# Mutating an antibody against a Streptomyces DUF6907 protein

The target is a DUF6907 domain-containing protein from Streptomyces, and the sequence shown may be a single domain of it. Its binding site spans strands, loops and a short helical stretch, mixing many acidic side chains with aromatic and aliphatic ones.

Target sequence: MTIIDRLPQIASDAPVPYTVTDAGNRAADLPAIQPGYRLVPALIGTRSAHQLAYIECANWCTEDHTEYPYMLDDIAHQGDEAHVSVPSFDNAFGVAHCLNARLYSDPASSDPRMRAAHILADDDTPLQAHLTEEMADQLADDFAAFAAHLRRLARSARLANQTAGGAE

Starting antibody Fv: VH: EVQLVESGGGLVQPGRSLTLSCGASGFTFSRKYMHWVRQAPGKGLEWVSGIHPSGLPIGYADSVKGRFIISRDNAKNSLYLHMRSLTAEDTALYYCAKSFRFKGRNRRTLLYWGQGTLVTVSS VL: QSVLTQPPSVSAAPGQKVAISCSGSTSNIGTYGVSWYQQFPGTAPKLLLYDDKERPSGIPDRFSGSKSGTSATLGITGLQTGDEAVYFCSTWDSSLRAWLFGGGTKLTVL

Predicted starting complex, target first:
């Protein structure tokens, strides 16, 4: 009896684990792997009663699915995190805010937007934002405009300080 | 598999400094938020500080602001708490804790804890 | 004084049920997800619930969580002598920019 024979069945869009059965099916019918996915090991079950299995994992996912056991419908994928921080010279710890973003998907979600690869953005609080690629592109355009404005503010501050110093 | 081992606790006089360390293994340390939480003898839990994977502190409890500095060395898989101007109110068991993002959510839930290192501040 | 207020103790017989409250404000419980921790004497805390009601793998369903407004509740049914521990609520506070723990509730199973 193999691990697959005892694993719970889940909705059609959820990952399906595989193992080779000992019943003479060494190259048993493995489903075609979705384009952009690979088979990776995962712990399936609970902390006290889990088994090693293989799941489909997005190629952009950097999560170690063997760190913590999940039921199949609780598995999610996430990529590497990018961040930007806002410094402050009057903050004893040097940073006022930090914004993070990464790729994310939840294959078992009832929401197709959550099942699709999208962007998860958050900061150092529990607040989160889920962005489609179009929303992320729109936000990136706004950030580019904001970045240009920050450069104008820095130039204005330098000019103001030169004028004040030159008055003496 | 995840292991967190604190060290550096001990008896210290008020006004002195002490540095706590936490050695981490069994996960990609450089990608995880890390935290210090303390518990005074017979008392409840108090979050002390947390740190972003990049090394940026996410904050400090008011009781330690300006006196404690959290830091990390990702090459050594190590978390630090640099404590200055210690007082008797800092006497506690200090835990290193690792957050975990259930389903990728940014909840910073403290799933893994070390066994703690005891700091006693006494004349 | 803890910002998150819990009763200092509760007790009940084996097989019964209890509820442990955690009261806060809109800057914490009213806005952010609540976690619950179980701590036995001489051991580190153990995560019991997160996001108000979600159970990590391995936590039995007789542990449940709920939230109404600025108050969160941990429910335990089918009490066992092994449930005797201290229980802490925890959440973020936007005004303090800090993680908070409640004062803890000691559960005695008689």

Numbering is sequential along each chain. Binder residues are labelled heavy or light, and all others belong to the target. Each trial mutates the best design so far, called the reference. All structures and binding effects are computed estimates that await experimental confirmation.

## Trial 1

Heavy arginine 31 to glycine, heavy tyrosine 112 to asparagine and light tyrosine 32 to arginine give a variant predicted to bind more weakly than the reference. Originally, heavy Arg31 in CDR-H1 hydrogen-bonds to Thr62 and pairs with Asp80, heavy Tyr112 grazes Tyr68, and light Tyr32 packs against Pro126 and Leu127. The variant has no reliable pose, so its new contacts are unknown.

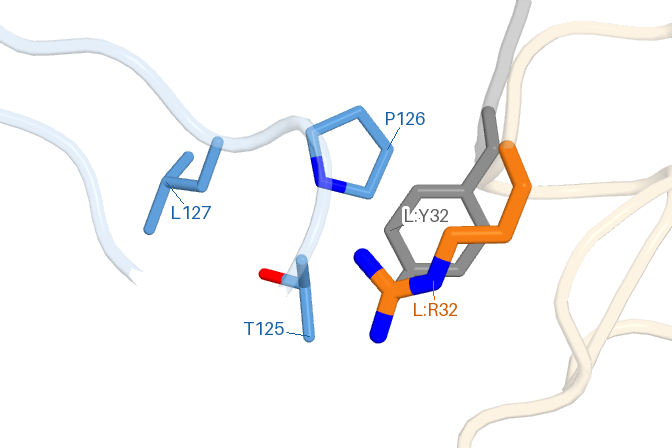
Light tyrosine 32 to arginine near Pro126 and Leu127, with the old side chain gray, the new one orange and target residues blue. Each close-up shows one of several predicted models, with close polar atoms joined by dashes; the text goes by what most predictions agree on, which may be fewer bonds.

## Trial 2

Taken together, heavy lysine 32 to histidine and heavy lysine 103 to asparagine are predicted to loosen binding. The lysines, in CDR-H1 and CDR-H3, form salt bridges with Glu67 and Asp74 respectively. No dependable pose emerges, but removing two positive charges from an acidic interface is a plausible cause.

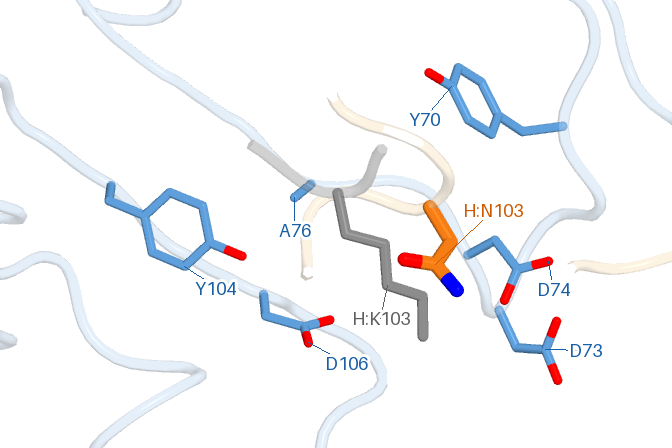
Heavy lysine 103 to asparagine, with Asp74 and Tyr104.

## Trial 3

Heavy leucine 56 to isoleucine with light tyrosine 32 to phenylalanine is classed as neutral for predicted affinity. In CDR-H2, heavy Leu56 rests on Val95, whereas isoleucine only brushes nearby residues. Light Phe32 keeps the contact with Pro126, suggesting that the tyrosine hydroxyl is dispensable. The reference stays.

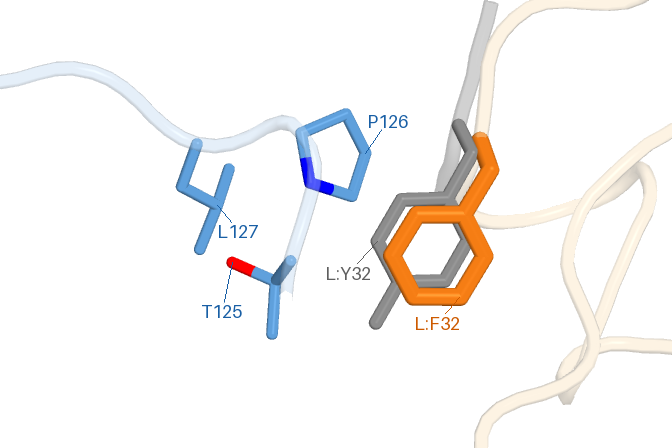
Light tyrosine 32 to phenylalanine beside Thr125, Pro126 and Leu127.

## Trial 4

With heavy phenylalanine 27 to tryptophan, heavy arginine 31 to isoleucine and light tyrosine 32 to phenylalanine, modelled binding probably persists unchanged. Heavy position 27 loses a marginal contact with Glu67, heavy Ile31 gives up the bonds to Thr62 and Asp80, and light Phe32 covers Thr125 and Pro126. Heavy Arg31 therefore seems less important than its contacts imply. Nothing is carried forward.

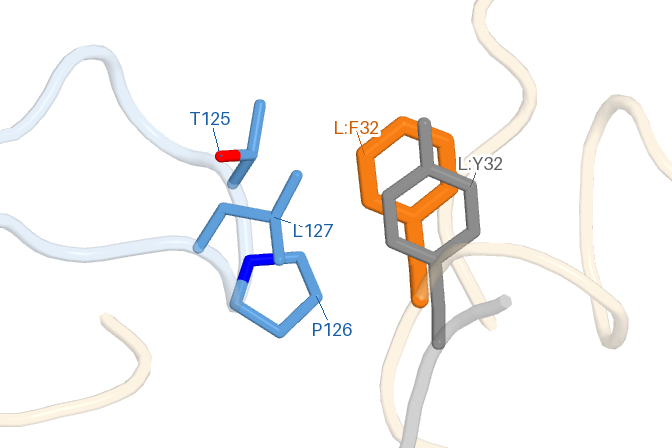
Light tyrosine 32 to phenylalanine, with Thr125 and Pro126.

## Trial 5

The variant combining heavy leucine 56 to arginine, light tyrosine 32 to phenylalanine and light serine 57 to leucine behaves as an improved binder in the predictions. Heavy Arg56 retains the packing on Val95 and adds Cys98, a hydrogen bond to Asn100 and a salt bridge with Asp124. Its long stem and charged tip suit this mixed surface.

Light Phe32 preserves the ring contacts. In CDR-L2, light Leu57 keeps serine's backbone bond to Tyr68, trading the Thr46 contact for packing on Arg47 and Pro69. All three mutations enter the reference, their individual shares unresolved.

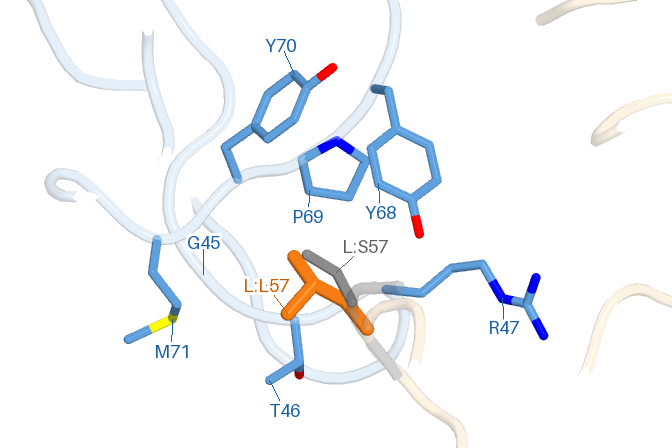
Light serine 57 to leucine among Arg47, Tyr68 and Pro69.

## Trial 6

With heavy arginine 56 to glycine, the binder is expected to bind much less tightly. Glycine makes none of the arginine's contacts, and heavy Tyr33 also loses its hold on Asp124. This single mutation shows that the side chain matters, although added loop flexibility may contribute to the loss.

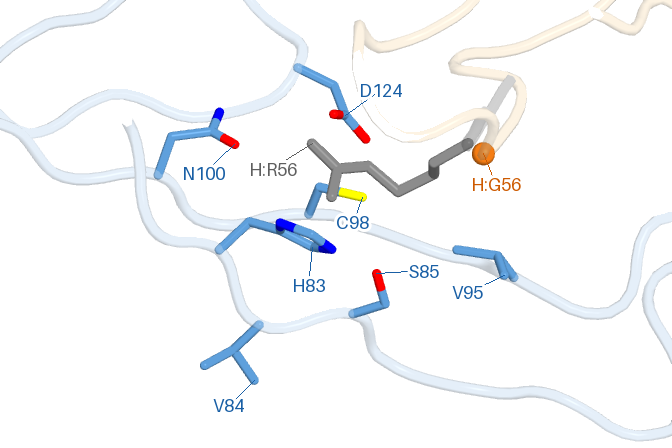
Heavy arginine 56 to glycine, with Val95, Cys98, Asn100 and Asp124.

## Trial 7

The variant with heavy histidine 52 to lysine and heavy lysine 103 to isoleucine is a far weaker predicted binder. In the reference, heavy His52 lies against His83 and hydrogen-bonds to Glu81 and Asn100, while heavy Lys103 bonds to the Asp73 backbone and pairs with Asp106. The variant cannot be placed confidently. Losing either the ring or the amine could be responsible.

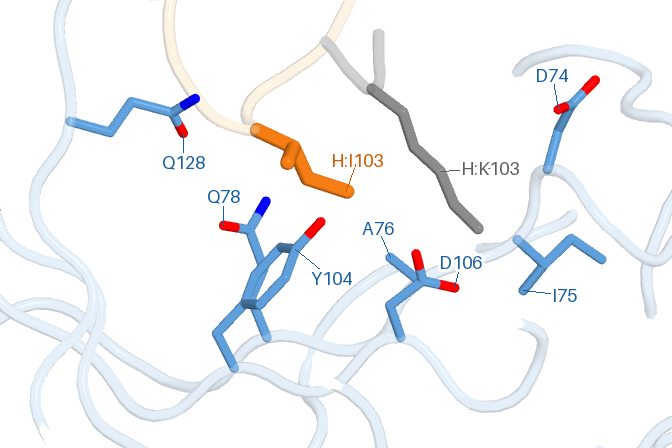
Heavy lysine 103 to isoleucine, laid onto the earlier design's pose near Asp74 and Asp106.

## Trial 8

Together, heavy serine 54 to tyrosine and heavy lysine 103 to histidine may well weaken predicted binding severely. Again the pose is uncertain. Tyrosine could crowd His83, where the small heavy Ser54 sits, and a mostly uncharged histidine is a poor substitute for lysine opposite Asp106.

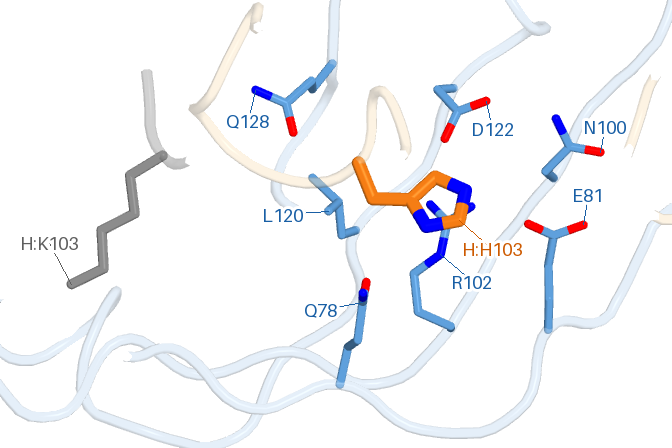
Heavy lysine 103 to histidine, laid onto the earlier design's pose, with Glu81, Arg102 and Asp122.

## Trial 9

Heavy leucine 111 to lysine with light leucine 57 to tryptophan is classed as reducing predicted affinity. Both leucines pack against Tyr68. Afterwards, heavy Lys111 in CDR-H3 scarcely reaches that ring, and light Trp57 touches only Thr46. Reduced nonpolar cover of Tyr68 may explain the decline.

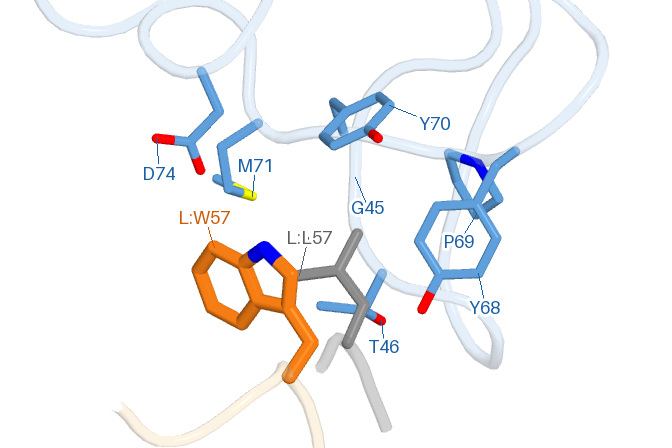
Light leucine 57 to tryptophan, with Thr46, Tyr68 and Pro69.

## Trial 10

For heavy arginine 108 to tyrosine, modelled binding probably improves. This CDR-H3 position exchanges a salt bridge with Asp122 for packing on Thr125 and Pro126. The ring may suit that uncharged patch better, and heavy Arg107 is available to pair with Asp122. The variant becomes the reference.

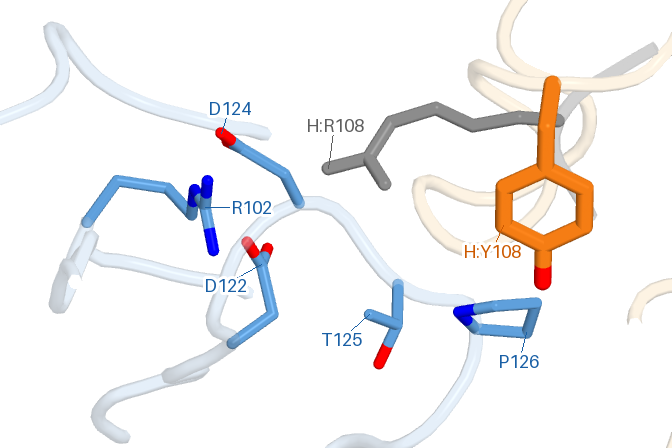
Heavy arginine 108 to tyrosine near Asp122, Thr125 and Pro126.

## Trial 11

Heavy arginine 56 to tyrosine, heavy phenylalanine 102 to glutamine and heavy arginine 107 to serine yield a badly compromised binder in the predictions. Heavy Tyr56 packs on Val95 and Cys98 but loses the bonds to Asn100 and Asp124. Heavy Gln102 leaves Tyr68 for Tyr70 and Asp74, and heavy Ser107 abandons Asp122. The loss of both arginine salt bridges is a likely contributor.

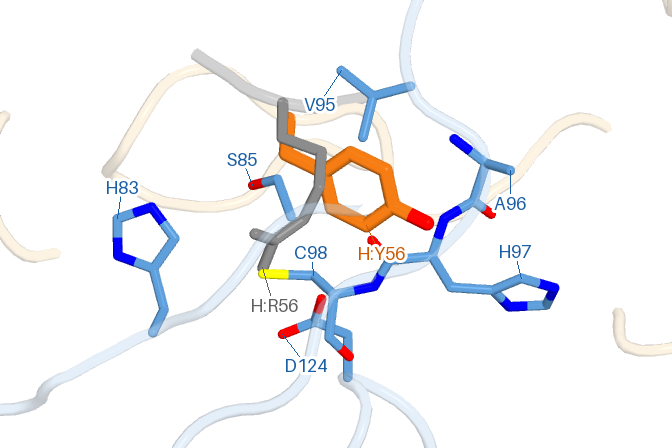
Heavy arginine 56 to tyrosine, with Val95, Cys98 and Asp124.

## Trial 12

With heavy arginine 101 to aspartate and heavy tyrosine 108 to glycine, the binder is expected to bind more tightly. Heavy position 101 swaps a hydrogen bond to Gln78 for a backbone bond to Tyr70, while heavy Gly108 makes no lasting contact. Elsewhere, heavy Thr28 gains bonds to Glu67 and heavy Arg31 pairs with Glu63, although heavy Lys98 loses its salt bridge with Glu67.

The local contacts do not readily explain the gain, which may reflect a resettling of the loops. Both mutations join the reference.

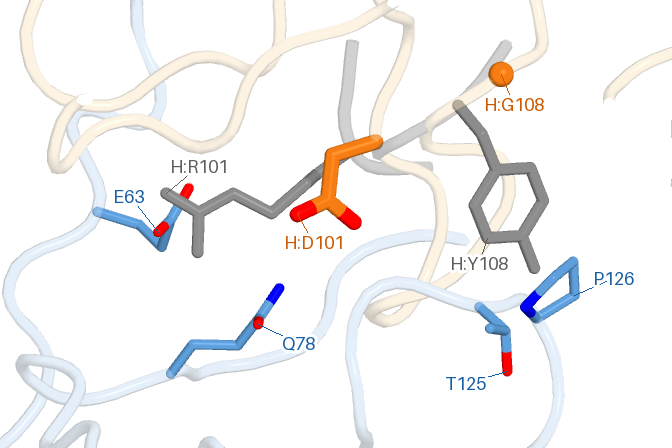
Heavy arginine 101 to aspartate and heavy tyrosine 108 to glycine, with Glu63, Gln78, Thr125 and Pro126.

## Trial 13

The heavy proline 53 to leucine variant is no different from the reference in predicted binding. The CDR-H2 proline makes no persistent contact and leucine merely grazes Glu81, consistent with a peripheral position. Proline is retained.

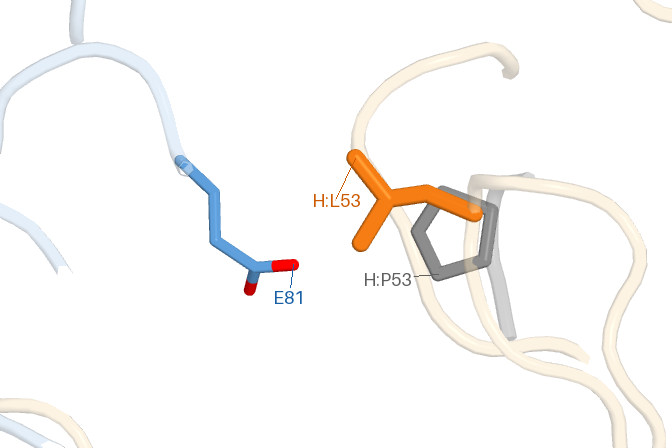
Heavy proline 53 to leucine beside Glu81.

## Trial 14

Taken together, heavy aspartate 101 to arginine and light leucine 57 to serine may well leave predicted binding as tight as before. Heavy Arg101 replaces the backbone bond to Tyr70 with a salt bridge to Glu63 and packing on Gln78. Light Ser57 keeps Thr46, loses Gly45 and Pro69, and gains Arg47. Either both positions are tolerant or the effects cancel. The reference stands.

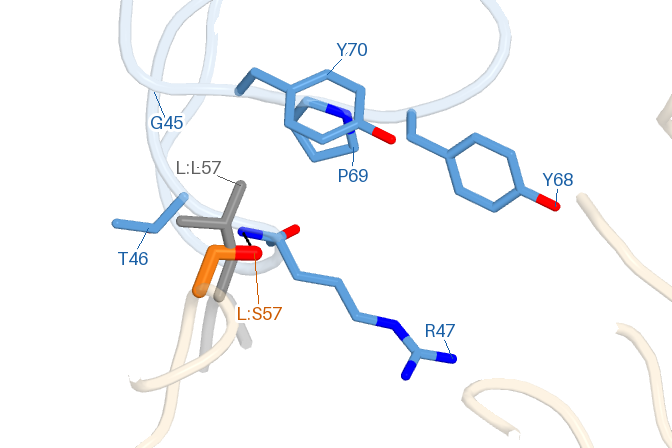
Light leucine 57 to serine, with Thr46, Arg47 and Pro69.

## Trial 15

Heavy arginine 107 to lysine with light tyrosine 50 to methionine is classed as enhancing predicted affinity. Heavy Lys107 keeps the salt bridge with Asp122, packs against Asp122 and Asp124, and no longer sits close to the positively charged Arg102. Relief of repulsion is a reasonable explanation, though light framework position 50, which makes no steady contact in either form, could act indirectly. Both mutations are kept.

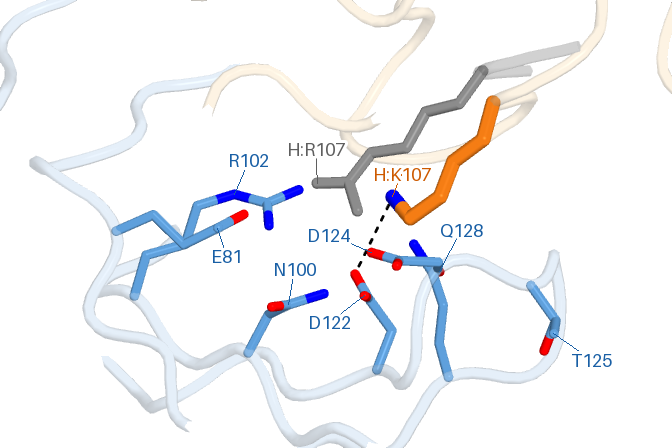
Heavy arginine 107 to lysine among Arg102, Asp122 and Asp124.

## Trial 16

For heavy proline 57 to lysine, modelled binding probably deteriorates. The proline packs on Gly94, which lysine hardly touches, and heavy Tyr60 loses its contacts with the Phe93 backbone and Val95. The rigid proline may hold CDR-H2 against this nonpolar loop, so it stays.

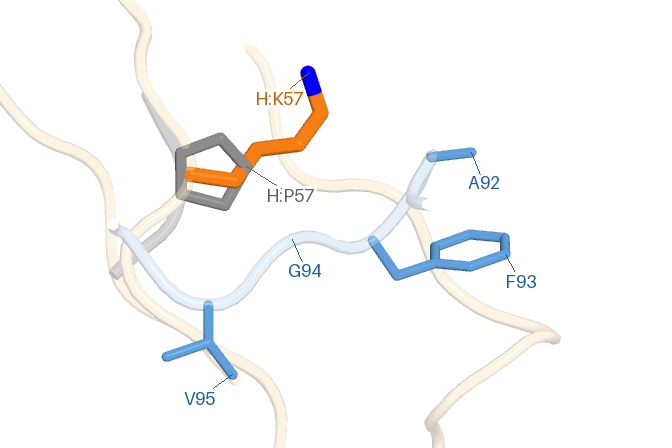
Heavy proline 57 to lysine, with Phe93, Gly94 and Val95.

## Trial 17

The variant with heavy lysine 32 to arginine and light phenylalanine 32 to arginine behaves as a compromised binder in the predictions. Heavy Arg32 keeps the salt bridge with Glu67 and adds one with Glu63, but light Arg32 loses the firm packing on Pro126. The missing ring may outweigh the extra ion pair.

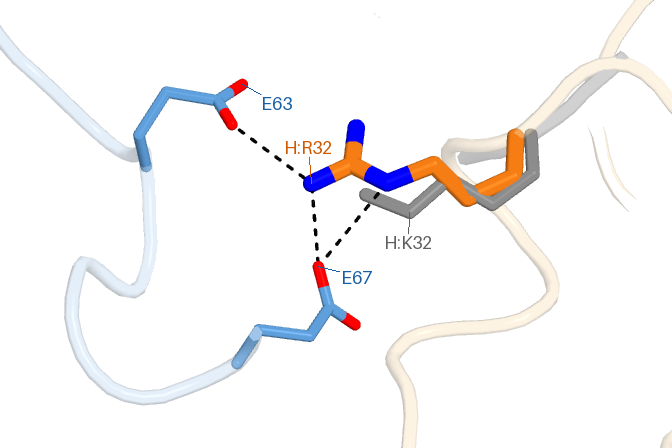
Heavy lysine 32 to arginine, with Glu63 and Glu67.

## What the target wants from a binder

The best design is that of trial 15, predicted to bind far better than the start and with a confidently modelled interface. It carries heavy Arg56, Asp101, Lys107 and Gly108, and light Phe32, Met50 and Leu57.

Final sequence: VH: EVQLVESGGGLVQPGRSLTLSCGASGFTFSRKYMHWVRQAPGKGLEWVSGIHPSGRPIGYADSVKGRFIISRDNAKNSLYLHMRSLTAEDTALYYCAKSFDFKGRNKGTLLYWGQGTLVTVSS VL: QSVLTQPPSVSAAPGQKVAISCSGSTSNIGTFGVSWYQQFPGTAPKLLLMDDKERPLGIPDRFSGSKSGTSATLGITGLQTGDEAVYFCSTWDSSLRAWLFGGGTKLTVL

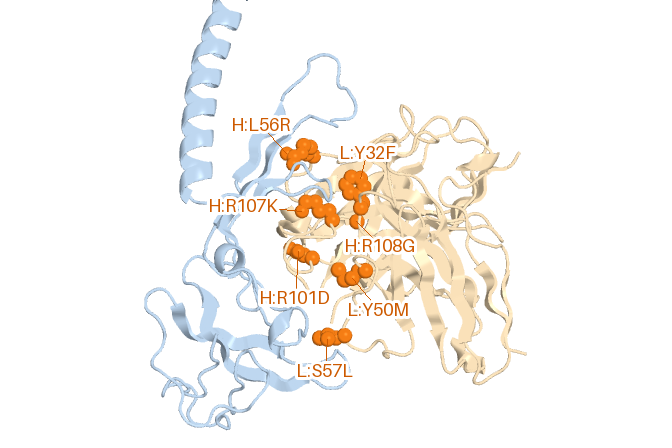
The final complex, with the target pale blue, the binder pale orange and side chains that differ from the start as orange spheres.

The predictions favor positive charges placed against particular acids. Heavy Arg56, reaching Asn100 and Asp124, has the most direct support. Heavy Lys107 pairs with Asp122, heavy Lys103 with Asp106 and heavy Lys32 with Glu67, although these positions are only varied in combinations. Charge alone is insufficient, since favorable designs can lose arginine at heavy 101 and 108.

They also favor nonpolar packing: an aromatic ring at light 32 on Pro126, heavy Phe100 and Leu111 on Tyr68, and heavy Pro57 and Tyr60 along the loop from Phe93 to Val95. Heavy His52 and the small heavy Ser54 are worth preserving against His83.

The clearest mutations to avoid are glycine at heavy 56 and lysine at heavy 57. Replacing heavy Lys103, or putting arginine at light 32, accompanies weaker predicted binding every time, though always alongside other mutations.